# Reviewing a nanobody against PqqD, mutation by mutation

A lone tryptophan, set in a helix among acidic and small aliphatic residues, marks this site on the pyrroloquinoline quinone biosynthesis protein PqqD from Bacteria candidate phyla. The site also takes in neighboring strands and loops.

Target sequence: MQLNILNKKPKRLWEWREYKKGSLIENGIVLNKTATFIWKLCDGKRSVNQIIREVLKKYNTSEERVKGDVLDWIETLLKEKTIELN

Starting nanobody (VHH, 123 residues): QVQLQESGGGLVQAGDSLRLSCAASGRTSSINLMGWFRQAPGKEREFVAASAEETYYADSVKGRFTISRNNAKNTVYLQMNSLKPEDTAVYYCVALLPRPGLRIDNLKSADYWGQGTQVTVSS

Modelled complex:
Amino acid sequence: MQLNILNKKPKRLWEWREYKKGSLIENGIVLNKTATFIWKLCDGKRSVNQIIREVLKKYNTSEERVKGDVLDWIETLLKEKTIELN
Amino acid sequence: QVQLQESGGGLVQAGDSLRLSCAASGRTSSINLMGWFRQAPGKEREFVAASAEETYYADSVKGRFTISRNNAKNTVYLQMNSLKPEDTAVYYCVALLPRPGLRIDNLKSADYWGQGTQVTVSS
């Protein structure tokens, strides 16, 4: 059985602060503006698919590129226990 | 590939100031972010400050510490004012290389770490 991460709903687990050009998550992760955009959508109410759609509205690039990048982003933050998936 | 050399640590009294330096050498033209972690005896390493497109600080040091960077020298500085005994730690310089696409600068898994410089703040 392959995990379908696309239907899961990522939720932020750490205190964080937004700055003008990015964000600091209190575990020592710094996000640029693009990563901050995605981070703000990780409210436990939106699926990964819905997040991908929001990124596609904002950027002129292929769905395959966005999907790959978002999944890599999710994996990184899961590894660092910075988000959880519901 | 990249070597980080910290300097400026020492023994000071509470309320004093200290300035740390970290010089990067090697393939430094591609360094995206530099910053500092610290580790007190018996504790896990904790984030202190980072210099990227702007500066970022842990809550415990905000308002007291200032990070700055000299890109021509590939050197980052940490000015530490109003030092407290709780600031006693080994301070590590860290560096991250740029990543394309969606960027997460994970300093906990920084590409390069210095050897550390001891800061001791006595009461």

Every verdict on binding comes from a prediction, and the structures too are computed rather than measured. Numbering runs sequentially along each chain, without an antibody scheme. Each step mutates the reference, meaning the best design so far, and is compared with it.

## Step 1: E53M+D59L+L102F+D105I

This variant is predicted to gain affinity for the target and becomes the reference. In CDR2, M53 keeps the contact with target K21 and adds N32, while L59 gives up both a salt bridge to target R17 and a like-charge approach to E26. In CDR3, F102 lies against target T34, I38 and D69, as leucine does, and I105 retains the backbone hydrogen bond to target V30. Shedding three negative charges may help, as may the larger ring, but no single mutation can take the credit.

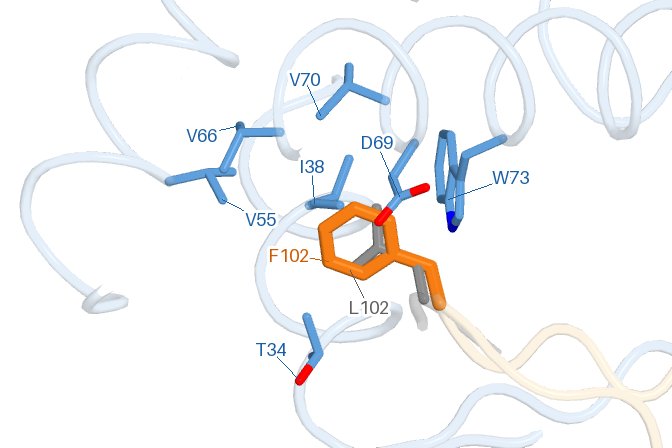
L102F is shown with the old side chain in gray, the new one in orange, and target residues including T34, I38, D69 and W73 in blue. These views use one predicted model apiece and draw its polar contacts as dashes; some don't hold up in repeat predictions, and the text doesn't count them.

## Step 2: I104M+L107G

The prediction flags I104M+L107G as probably tighter than the reference, and both CDR3 mutations carry forward. The contacts do not explain the gain. Position 104 goes from touching target L31, W73, T76 and L77 to W73 alone, and 107 loses its backbone hydrogen bond to target G28. Binder R103 and N106 also lose hydrogen bonds, although binder L33 and L59 now settle against target V30 and R17, respectively.

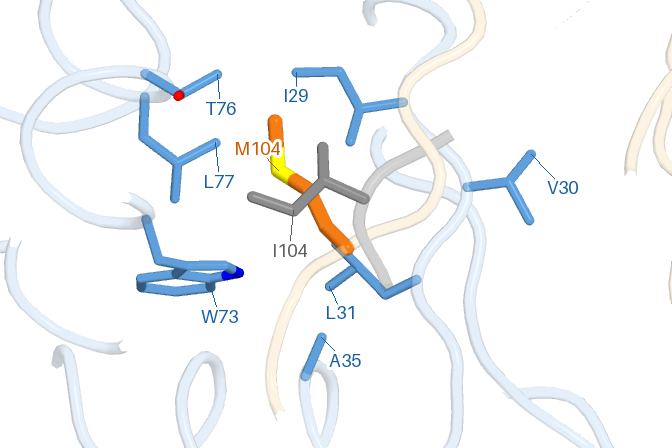
I104M is shown with target L31, W73, T76 and L77.

## Step 3: M104I

Predicted binding, given M104I, stays level, so the reference keeps methionine. Isoleucine holds the contact with target W73 and regains L31, to no evident benefit. Either hydrophobic side chain seems adequate here, which points to L107G as the likelier source of the gain in step 2.

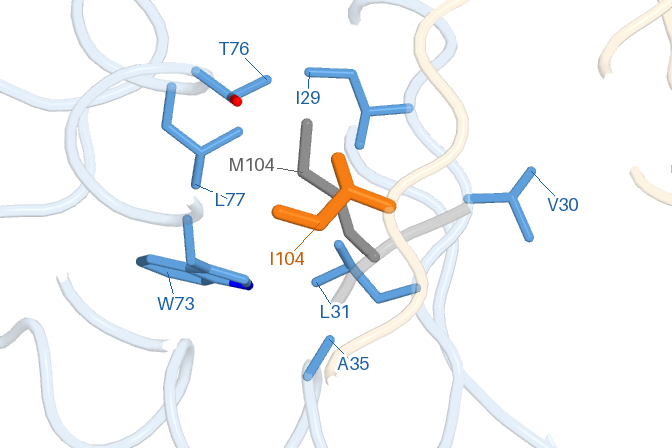
M104I is shown near target L31 and W73.

## Step 4: N106Q+G107I

Our model suggests that N106Q+G107I severely hinders recognition of the target, and the pair is dropped. In the reference, these CDR3 residues only graze the target strand from G28 to V30. The variant cannot be placed reliably, so it offers no contacts to compare. A branched residue at 107 may restrict a loop shape that glycine allows, though the two mutations are not separated.

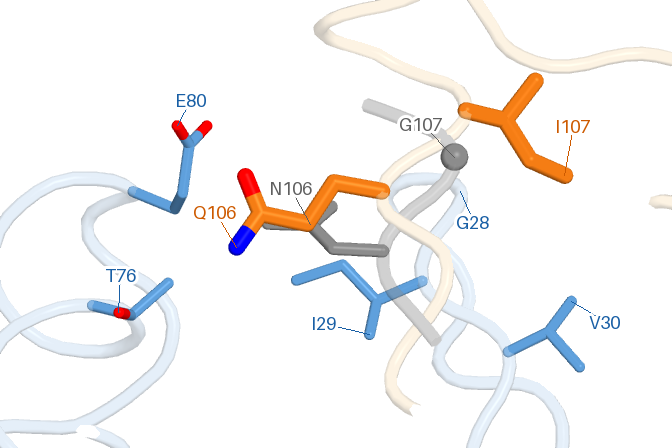
N106Q+G107I is shown with target G28, I29, V30, T76 and E80.

## Step 5: N106L

The N106L variant's predicted affinity increases, making it the reference. Asparagine brushes target I29 and V30, and leucine brushes only I29, so added contact is not the explanation. One possibility is that a nonpolar side chain is easier to accommodate beside I29 than an amide that needs water or a hydrogen-bond partner.

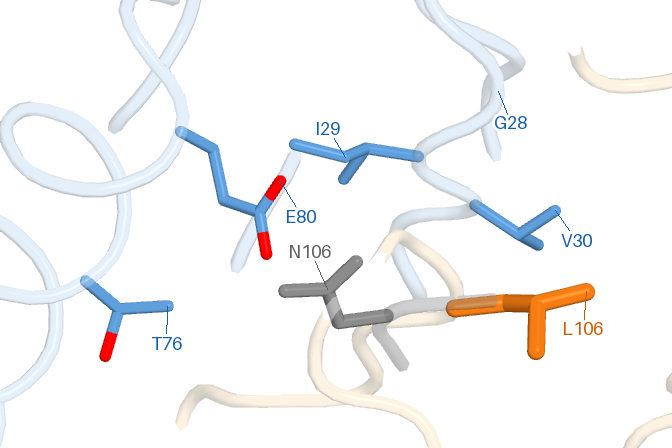
N106L is shown with target I29, V30, T76 and E80.

## Step 6: E54A

In the model, E54A looks like a worse binder than the reference and is not kept. E54, in CDR2, rests against target Y19 and K21 and hydrogen-bonds to the backbone of K20 and K21. Alanine makes no lasting contact. It probably lacks both the reach and the acceptor atoms needed to hold this target loop.

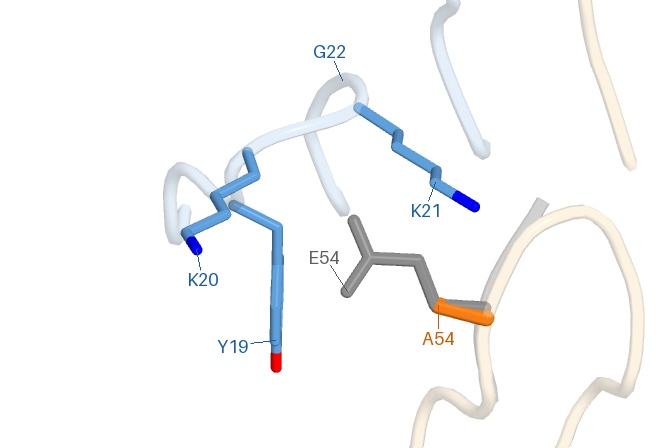
E54A is shown beside target Y19, K20, K21 and G22.

## Step 7: Y56I

The Y56I variant is expected to lose much of its affinity, so tyrosine stays. This CDR2 ring lies across target Y19, L24 and V30, a largely hydrophobic surface. With isoleucine, the model finds no dependable arrangement of the complex. Hydrophobicity alone is apparently insufficient, and the length and flat shape of tyrosine may be what spans the patch.

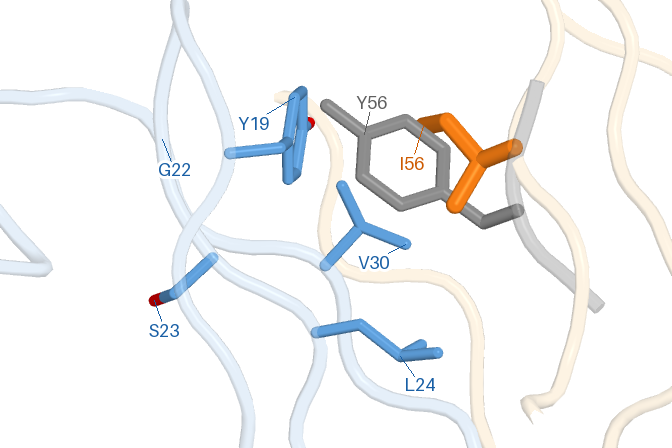
Y56I is shown with target Y19, L24 and V30.

## Step 8: L106Y

L106Y is flagged as probably indistinguishable from the reference in predicted binding, and leucine remains. Where leucine skims target I29, tyrosine makes fuller contact with it and reaches T76. This CDR3 position seems to have room for a ring, but the extra contact brings no clear return.

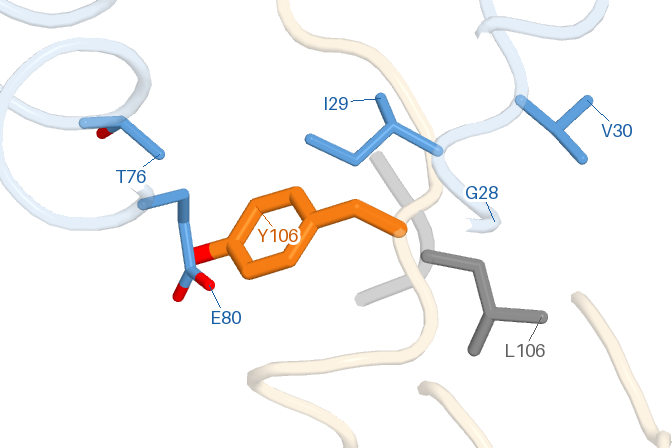
L106Y is shown with target I29, T76 and E80.

## Step 9: Y56E+A58V

Computed binding drops sharply with Y56E+A58V, and neither CDR2 mutation is kept. Glutamate at 56 abandons target Y19, L24 and V30, while 58 stays at the fringe of target R17. The pose shifts too: binder A52 and Y57 now meet target Y19, and binder E54 loses that contact and its hydrogen bond to target K20. Given step 7, loss of the tyrosine is the likelier cause, and a charge is a poor match for this patch.

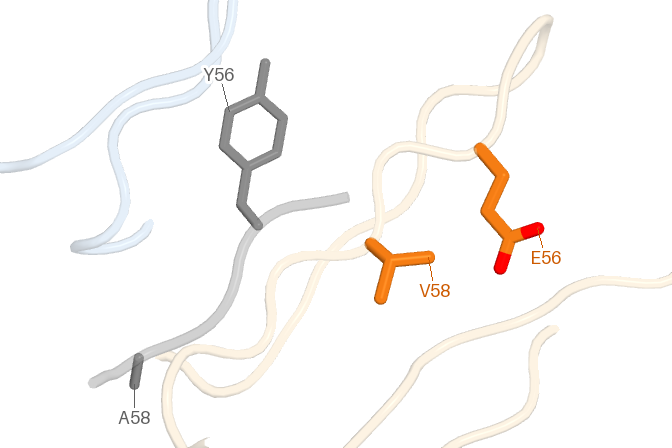
Y56E+A58V is shown with the old binder laid onto the new pose and no target residue close enough to draw.

## Step 10: E54Q+I105V

Our model suggests that E54Q+I105V hinders recognition, so the reference stands. Q54 keeps target Y19 and the hydrogen bond to the K21 backbone, but loses the bond to K20 and the packing against K21. In CDR3, V105 sits more firmly on target V30 than isoleucine does. A poorer hold on the target loop would agree with step 6, although the valine's share is unknown.

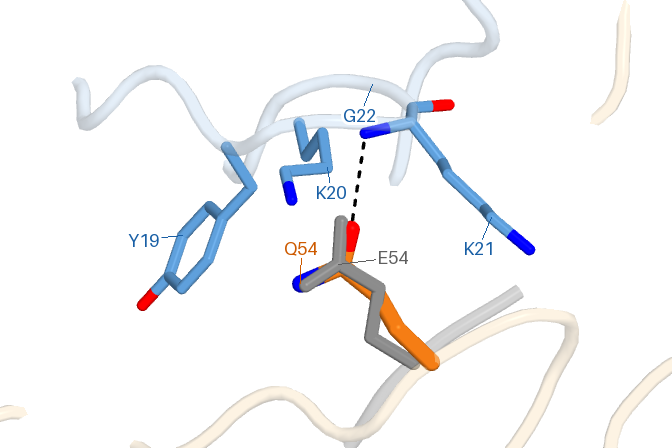
E54Q is shown beside target Y19, K20, K21 and G22.

## Step 11: Y57Q+G107R

This variant's modelled affinity decreases, and it is set aside. Position 57, in CDR2, hydrogen-bonds to target R17 through its backbone, and glutamine preserves that bond. R107 trades glycine's glancing contacts with target G28 and I29 for one with N27, staying near E80. Binder S109 loses its hydrogen bond to target E80, while binder K108 comes to rest against that residue. This CDR3 rearrangement may be costly, but Y57Q could also contribute.

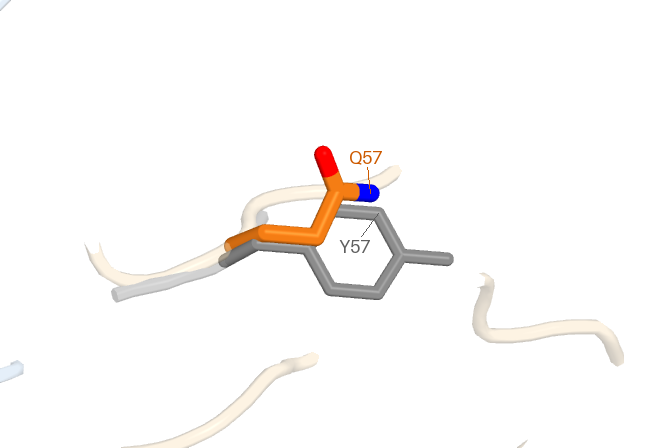
Y57Q is shown with no target residue near enough to draw.

## Step 12: L59R

L59R looks like neither a better nor a worse binder in the prediction, so leucine stays. Both side chains lie against target R17 and E26. Arginine adds a salt bridge to E26 but also brings its positive charge close to R17, and the two effects plausibly cancel.

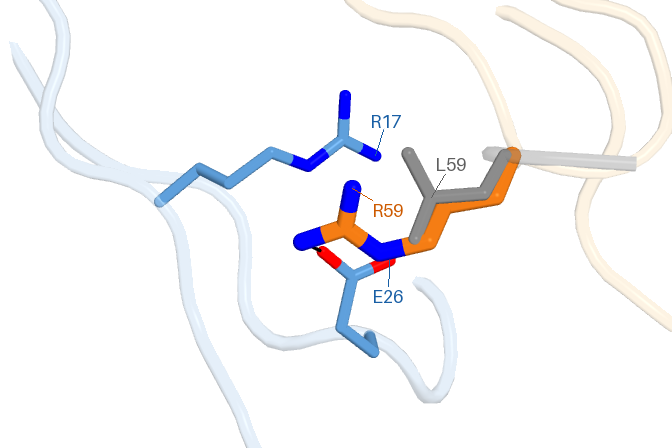
L59R is shown with target R17 and E26.

## Step 13: Y57S+A58Y+M104Q+G107R

This variant is predicted to suffer a large loss of affinity and is discarded. In the reference, binder 57 and 58 sit by target R17, M104 grazes target V30 and L31, and G107 grazes target G28, I29 and E80. The variant yields no trustworthy pose. G107R also appears in the loss at step 11, but with CDR2 and CDR3 changing together, the cause stays open.

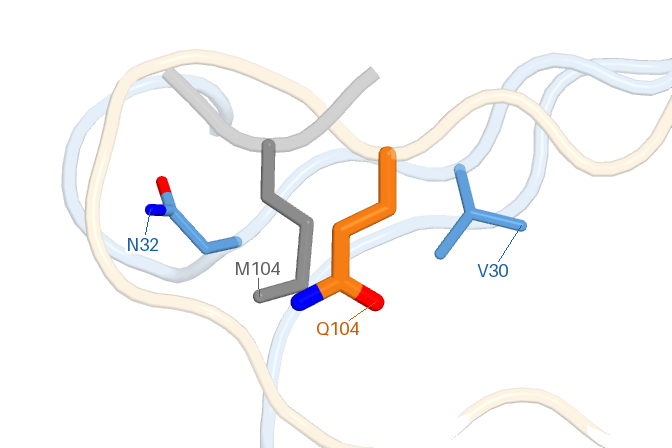
M104Q is shown with target V30 and N32.

## Step 14: A50F+R103Q

The model flags A50F+R103Q as probably looser than the reference, which is retained. In CDR2, F50 turns a marginal contact with target V30 into packing against G28 and V30. In CDR3, Q103 forfeits arginine's salt bridge to target D72 and only brushes N32 and A35. The lost charge pair may outweigh the new packing, or the ring itself may be a poor fit.

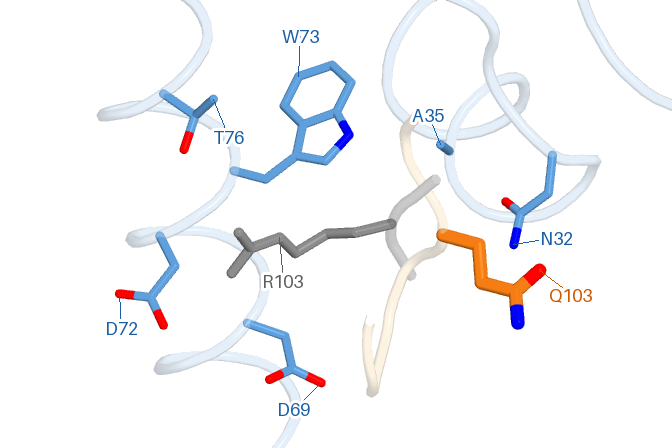
R103Q is shown with target N32, A35, D72 and W73.

## Step 15: L59E

Predicted binding falls with L59E, and the mutation is not adopted. Glutamate forms a salt bridge with target R17 but gives up leucine's packing against R17 and E26. Elsewhere, binder L106 gains contact and a backbone hydrogen bond with target V30 as binder L33 leaves it. Since leucine and arginine fare alike, packing at 59 appears to matter more than a salt bridge.

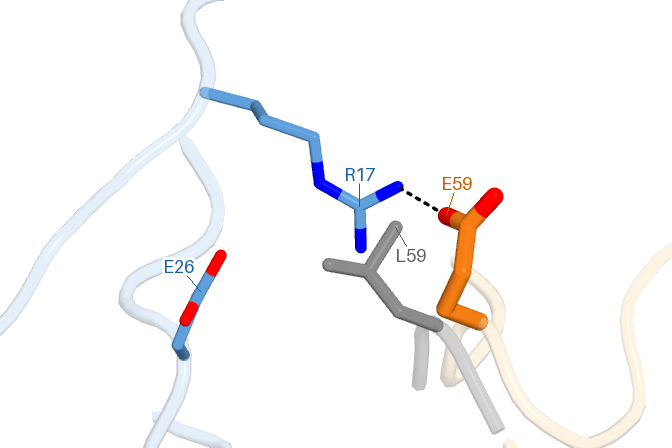
L59E is shown with target R17 and E26.

## Step 16: F102R

Our model suggests that F102R hinders recognition of the target, so phenylalanine remains. In the current reference, this CDR3 ring nestles among target T34, I38, V55, Y59, V66 and D69. Arginine only skims target N32, T34 and D69, forming no salt bridge. The mostly uncharged pocket seems to suit a nonpolar side chain despite the nearby aspartate.

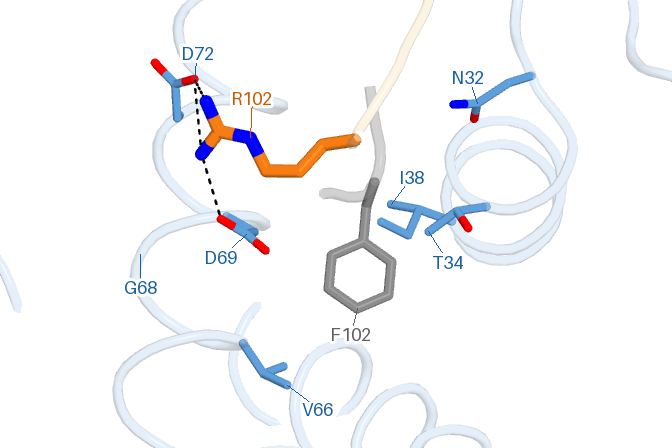
F102R is shown with target N32, T34, I38, V66 and D69.

## Step 17: L96N

The L96N variant's computed affinity increases, and it becomes the reference. Neither residue at this CDR3 position makes sustained contact with the target. Farther along the loop, however, binder F102 gains target V70, M104 settles onto target V30, and G107 forms a backbone hydrogen bond with target G28. The effect is probably indirect, through the conformation of CDR3.

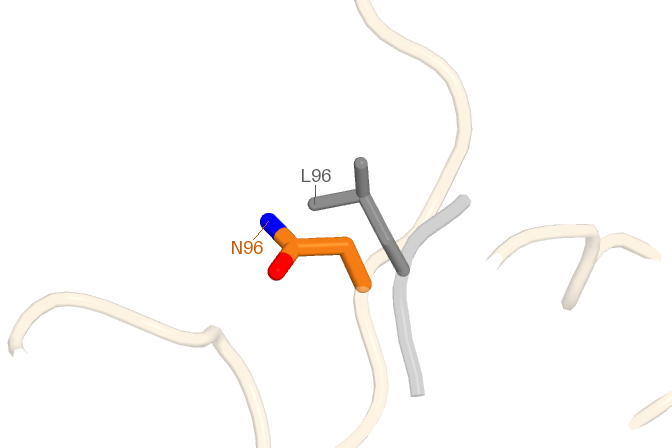
L96N is shown with no target residue close enough to draw.

## The resulting design and what PqqD wants

The best design overall is that of step 17, carrying E53M+D59L+L96N+L102F+I104M+D105I+N106L+L107G. It is predicted to bind far better than the start, and its interface is modelled with confidence.

Final sequence: QVQLQESGGGLVQAGDSLRLSCAASGRTSSINLMGWFRQAPGKEREFVAASAMETYYALSVKGRFTISRNNAKNTVYLQMNSLKPEDTAVYYCVANLPRPGFRMILGKSADYWGQGTQVTVSS

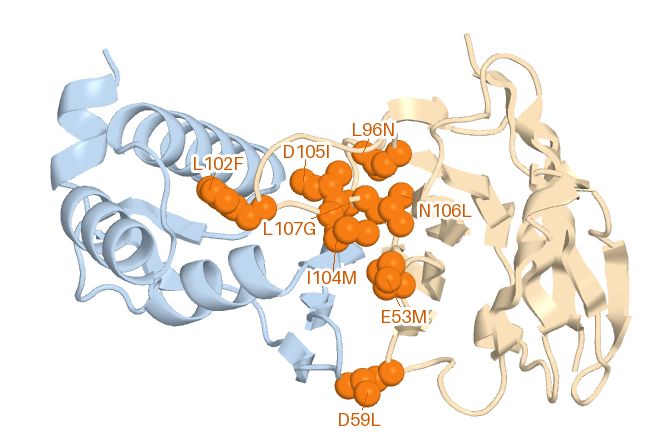
The whole final complex is shown with the target in pale blue, the binder in pale orange, and side chains that differ from the start as orange spheres.

In CDR2, the predictions favor tyrosine at 56 across target Y19, L24 and V30, and glutamate at 54 to accept hydrogen bonds from the target backbone at K20 and K21. Position 59 takes leucine or arginine, either of which can lie against target R17.

In CDR3, they favor phenylalanine at 102, against the target helices by I38, V70 and W73, with methionine or isoleucine at 104 and leucine or tyrosine at 106. Asparagine outperforms leucine at 96, away from the interface. Binder I105 and G107 pair through their backbones with target V30 and G28, R103 leans on target D72 and W73, and S109 hydrogen-bonds to target E80. These are reasonable to keep, though none is tested alone.

The predictions argue most strongly against replacing Y56, and also against alanine at 54, glutamate at 59 and arginine at 102. Bulky residues at 107 are suspect, on the evidence of combined mutations only. An added contact or salt bridge does not by itself improve predicted binding to this target.